Side-chain swaps in a minibinder against a DUF3072 domain-containing protein

The surface covered by the binder was a largely helical face of a DUF3072 domain-containing protein from Alphaproteobacteria. It offered a tyrosine, several small or aliphatic residues and accessible backbone, along with charges of both signs. The binder was a helical miniprotein of 76 residues.

Target sequence: MTDPNPKLDPDPPTNTEKDPADWVSGDDPMTGAQASYLKTLSEEVDEPSAFAADLSKAEASRRIDDLKGRLRAGG

Starting binder sequence: SKELEKSLEELYEEMLKAFENIVKKNGKINVLVLVKFYDAMAKMVAELGPYYEKPYDEVIDKVWDKAMKEYKKANQ

On helix 2 of the starting binder, V31 lay against target E44 and L71, V35 and Y38 met target Y37, and D39 paired with target K68. On helix 3, K54 and D57 formed salt bridges with target D28 and K57, while D61, W64 and M68 followed the target helix from G32 to T40. All structures came from computer models, and their binding effects were predicted rather than measured. Each variant was made from the best design so far, and only improvements were carried forward.

1. With V to L at position 35, the starting design was predicted to remain the better binder. In helix 2, the valine had rested against target Y37 and K68. The leucine variant could not be placed reliably on the target, so its contacts offered no explanation.

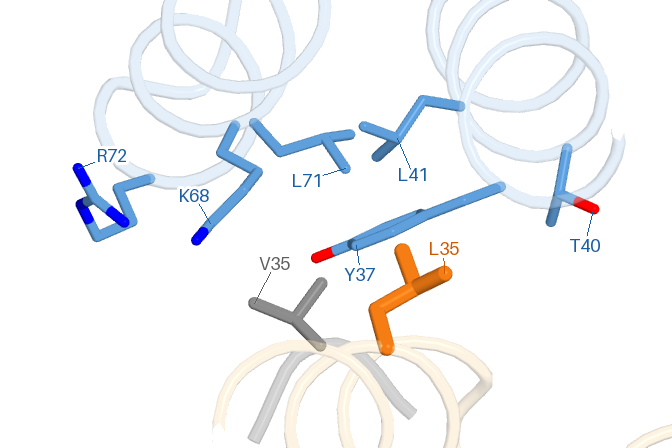
V to L at position 35, with the old side chain in gray, the new one in orange and target residues, including Y37 and K68, in blue. Throughout, dashed lines are the polar contacts of just the one model drawn; the text counts only contacts that most of the models share.

2. When L to I at position 48 and Y to F at position 51 were applied, computed binding persisted essentially unchanged. Neither residue, in helix 2 and the following loop respectively, had held a steady contact. The binder shifted and I48 grazed target K18, while F51 stayed off the interface.

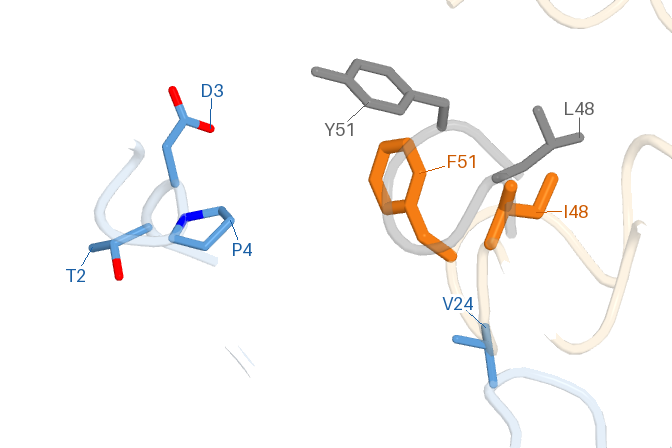
L to I at position 48 and Y to F at position 51, with target T2, D3, P4 and V24.

3. Here L to M at position 34 and D to E at position 39, both in helix 2, kept predicted binding steady. Methionine gave up the leucine's faint contact with target T40. The longer E39 retained the salt bridge to target K68, lay against that lysine and hydrogen-bonded to target Y37, while binder Y38 reached target A33. These additions brought no net benefit.

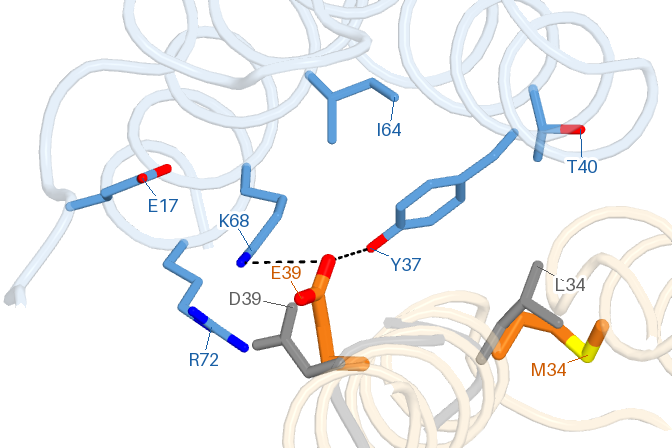
L to M at position 34 and D to E at position 39, with target Y37, T40 and K68.

4. With V to F at position 35, the starting design was roughly matched in predicted binding. The ring lay across target Y37, T40 and L41 in a shifted pose. Binder Y38 gained target A33 and binder D39 hydrogen-bonded to target Y37, but binder V31 and M68 lost target L71 and T40, respectively. Gains and losses apparently cancelled.

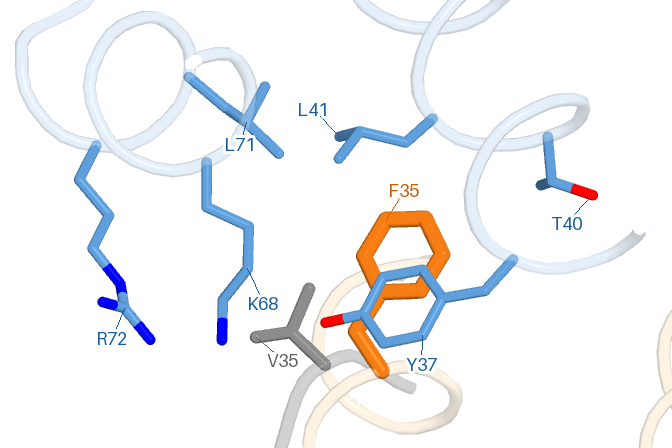
V to F at position 35, with target Y37, T40, L41 and K68.

5. When A to M at position 42 and E to K at position 47 were applied, modelled binding strengthened, and both swaps entered the best design so far. Neither helix 2 position steadily touched the target before or after, so direct contacts did not explain the gain. Methionine may have filled space within the binder, or the charge reversal may have helped, but the two effects were not separated.

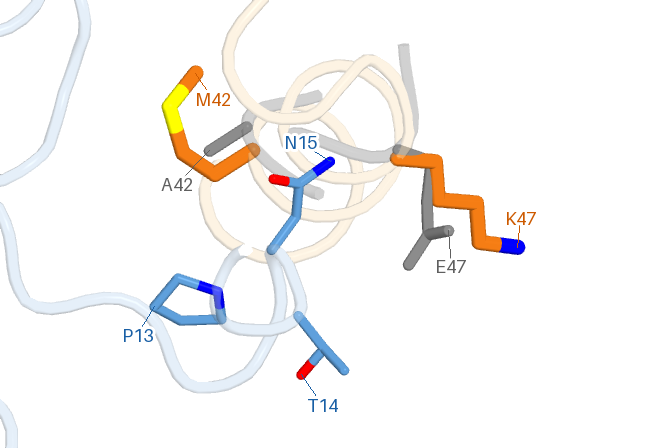
A to M at position 42 and E to K at position 47, with target P13, T14 and N15.

6. Here E to K at position 10 left predicted binding about level. This helix 1 position made no lasting contact with the target in either form, which probably explained why it accepted either charge.

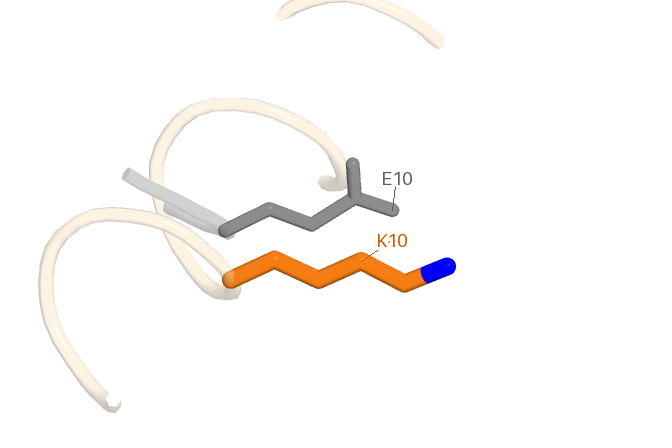
E to K at position 10, with no target residue near enough to draw.

7. With V to N at position 31 and M to S at position 68, the best design so far was expected to remain the stronger binder. In helix 2, V31 had nestled against target E44 and L71, which asparagine only brushed. In helix 3, M68 had covered target T40, whereas serine just reached target S36. Lost nonpolar packing was a likely cause, although neither swap was tested alone.

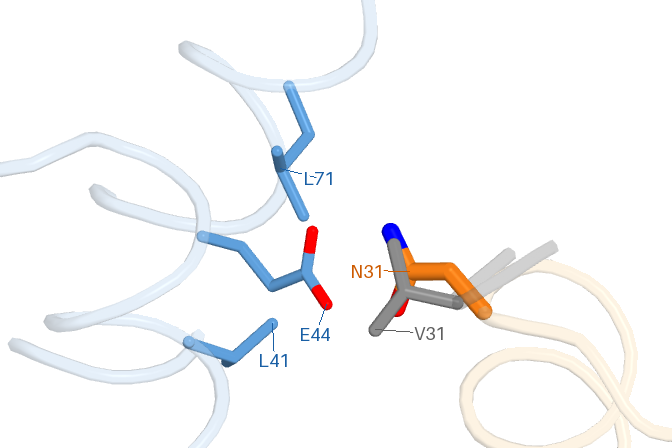
V to N at position 31, with target L41, E44 and L71.

8. When L to N at position 34 and D to N at position 61 were applied, predicted binding weakened sharply. Binder L34 had only skimmed target T40, whereas D61, in helix 3, had hydrogen-bonded to the backbone of target G32 and A33. The variant had no dependable placement, and this result alone could not assign the loss to either swap.

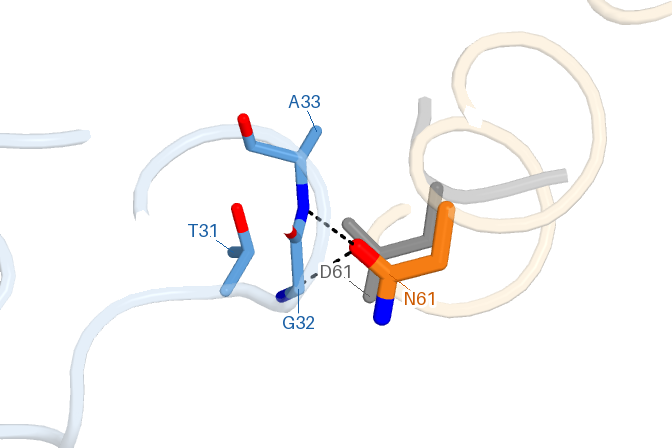
D to N at position 61, with target T31, G32 and A33.

9. Here L to N at position 34, made alone, greatly lowered predicted binding. The binder's placement was again uncertain, and this swap was enough to account for the preceding loss. Leucine's slight contact with target T40 hardly explained so large an effect. Its nonpolar bulk may instead have supported the binder's own helix packing, a role poorly suited to a polar amide.

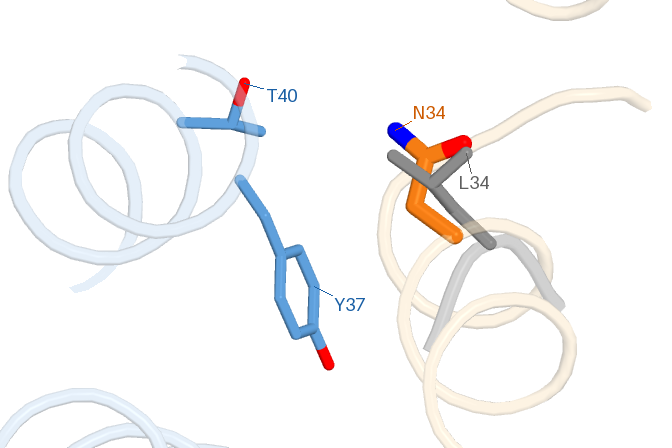
L to N at position 34, with target Y37 and T40.

10. With K to P at position 47 and P to E at position 50, computed binding about equalled that of the best design so far. Position 47 remained out of contact, while E50, in the loop, newly leaned on target K18 and V24. Proline usually disturbs a helix, so it was perhaps tolerated this near the end of helix 2, or offset by the new contact.

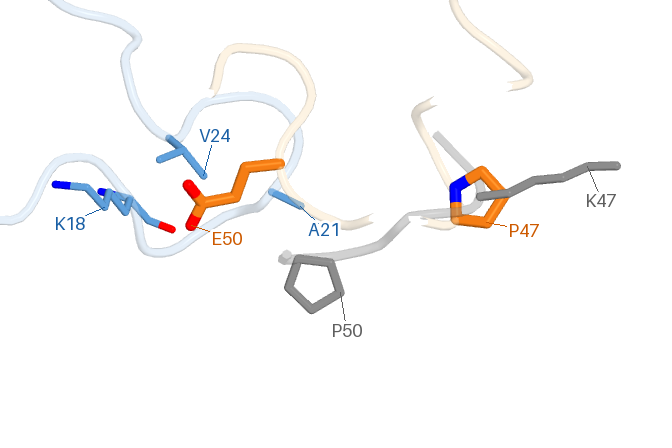
K to P at position 47 and P to E at position 50, with the old binder laid onto the new pose beside target K18, A21 and V24.

11. When K to E at position 54 and D to N at position 61 were applied, expected binding hardly changed. In helix 3, K54 had by now only a marginal contact with target D28, and glutamate put a like charge near that acid. Binder N61 still sat against target G32 and hydrogen-bonded to the backbone of A33, though no longer to that of G32. A neutral acceptor therefore seemed adequate there.

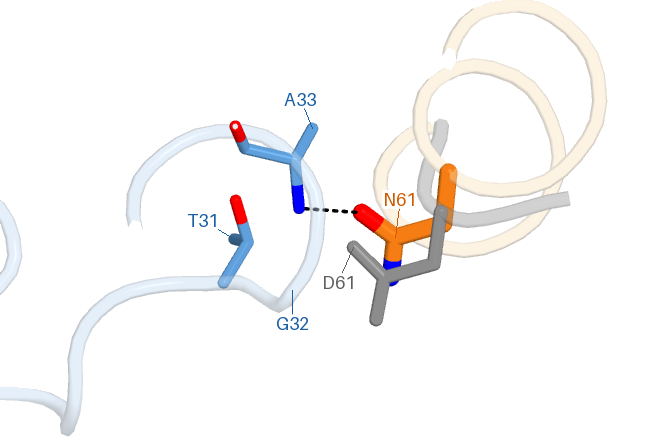
D to N at position 61, with target T31, G32 and A33.

12. Here V to L at position 35, now alongside binder M42 and K47, lowered predicted binding severely. Leucine kept target Y37 but lost K68. Although binder Y38 gained target A33, binder V31 parted from target L71 and binder D39 lost a salt bridge to target R72. Since phenylalanine had been tolerated earlier, leucine's shape was a likelier cause than size alone.

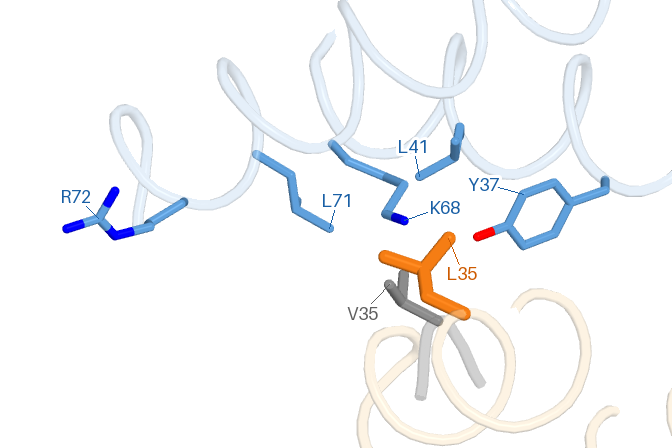
V to L at position 35, with target Y37, K68, L71 and R72.

13. With F to L at position 37, the best design so far was predicted to be outperformed by a wide margin, and the swap was carried forward. Neither side chain at this helix 2 position steadily met the target, and binder V35 even lost its contact with target K68. The contacts thus left the gain unexplained. The smaller leucine may have let the binder's helices settle together more favorably.

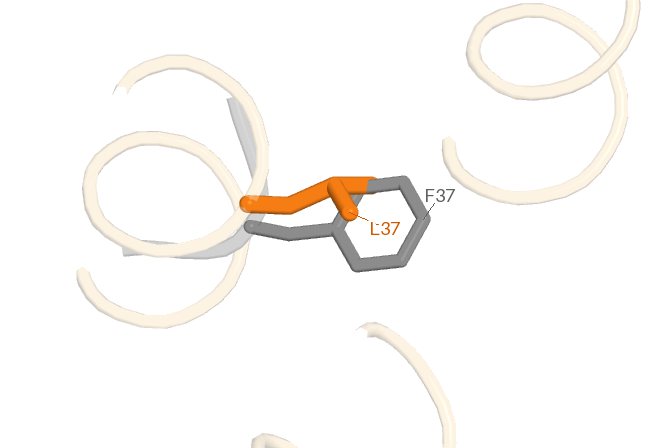
F to L at binder position 37, with no target residue within drawing range.

14. When E to K at position 58 was applied, modelled binding stayed much the same. Although it lay in helix 3 beside the interface residue D57, neither side chain engaged the target, so its charge appeared to matter little.

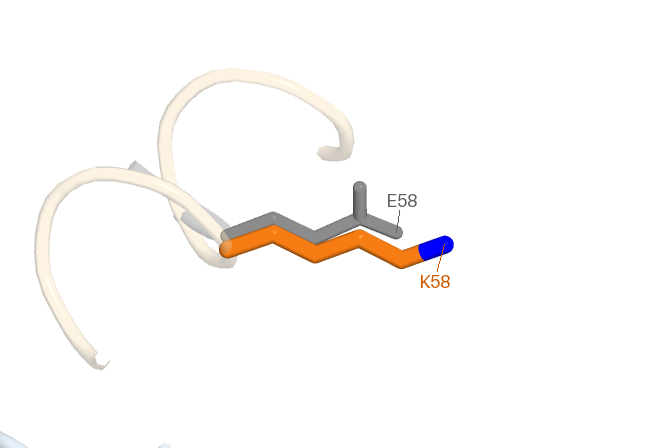
E to K at position 58, with no target residue close enough to appear.

15. Here L to A at position 34 and Y to F at position 71 reduced predicted binding. Binder L34 had lightly touched target Y37 and T40, and alanine kept only the former. In helix 3, either ring at position 71 rested on target T40. The earlier results suggested lost bulk at position 34 as the cause, but a role for the missing hydroxyl could not be excluded.

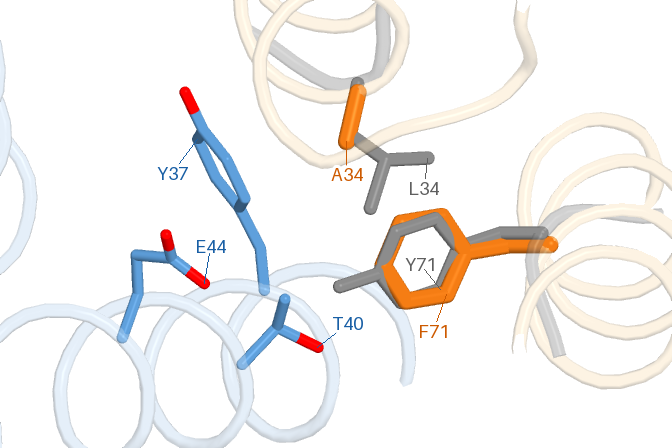
L to A at position 34 and Y to F at position 71, with target Y37, T40 and E44.

16. With A to D at position 46, the best design so far was approximately matched in modelled binding. The alanine, in helix 2, had grazed target K18. The binder shifted, and aspartate formed no steady contact, so an acid introduced near a lysine did not guarantee a salt bridge.

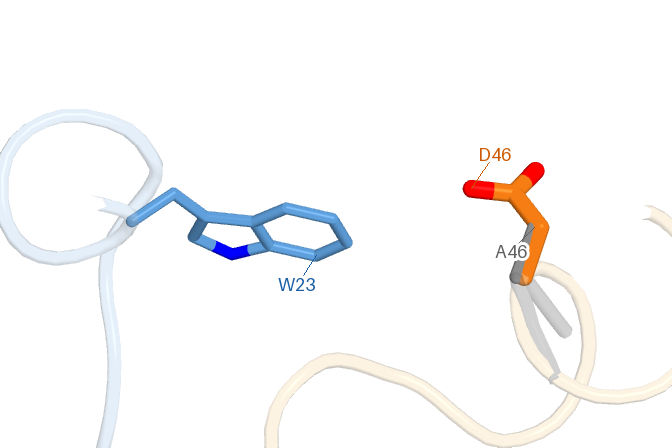
A to D at position 46, with the old binder laid onto the new pose beside target W23.

17. When P to A at position 50 was applied, predicted binding held about even. The loop lost a slight contact with target V24, but the pose moved, and binder Y52 gained packing and a backbone hydrogen bond with target K57. A more flexible loop may have traded one arrangement for a comparable one.

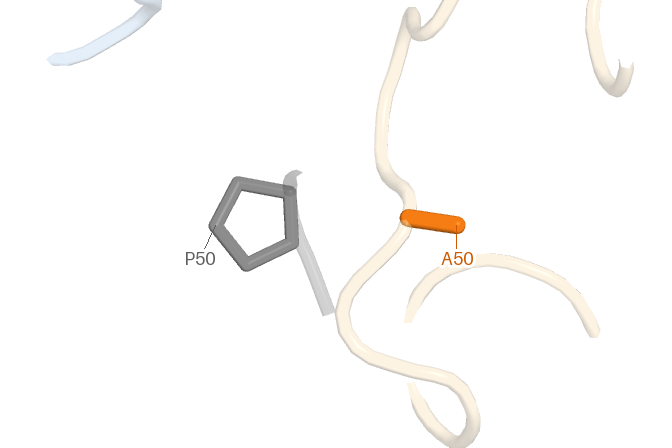
P to A at position 50, with the old binder laid onto the new pose and no target residue near enough to draw.

18. Here D to L at position 61 and W to S at position 64 cut predicted binding drastically. Leucine could not replace the hydrogen bond from binder D61 to the backbone of target A33, and merely brushed target S36. Serine lost the tryptophan's packing against target A33 and Y37 and its hydrogen bond to S36. The binder moved, bringing M68 onto target T40 but taking V35 off target Y37. Together, the swaps apparently removed the anchor of helix 3.

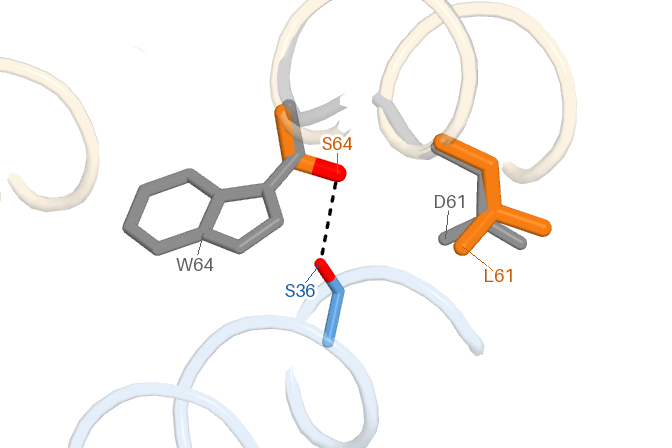
D to L at position 61 and W to S at position 64, with the old binder laid onto the new pose beside target S36.

The best design overall carried F to L at position 37, A to M at position 42 and E to K at position 47. It was predicted to bind far better than the start, with a confidently modelled interface.

Final binder sequence: SKELEKSLEELYEEMLKAFENIVKKNGKINVLVLVKLYDAMMKMVAKLGPYYEKPYDEVIDKVWDKAMKEYKKANQ

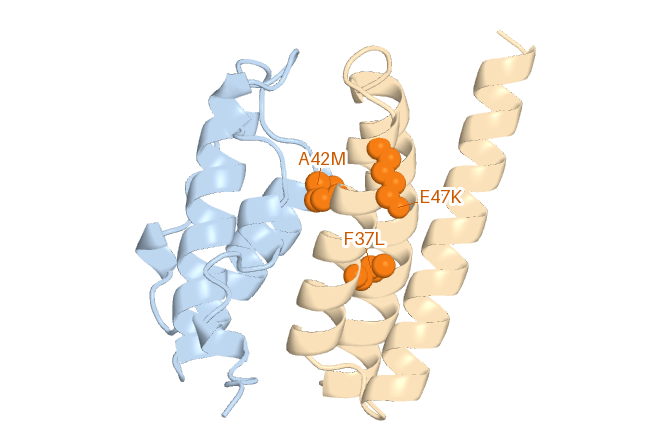
The whole final complex, with the target in pale blue, the binder in pale orange and side chains that differ from the start as orange spheres.

The predictions favored a binder that surrounded target Y37 with V35, Y38 and W64, flanked by nonpolar V31 against target E44 and L71 and an aromatic ring at position 71 against target T40. Position 61 suited a hydrogen-bond acceptor facing the backbone of target A33. Binder D39, K54 and D57 paired with target K68, D28 and K57, although the charge at position 54 seemed dispensable, and binder E53 hydrogen-bonded to the target loop at V24 and S25.

Behind this interface, the predictions favored a sizeable nonpolar residue at binder position 34, leucine at 37, and the pair M42 and K47. They argued against asparagine at 34, leucine at 35, small polar residues at 31 and 68 together, and the joint loss of the acceptor at 61 and the tryptophan at 64.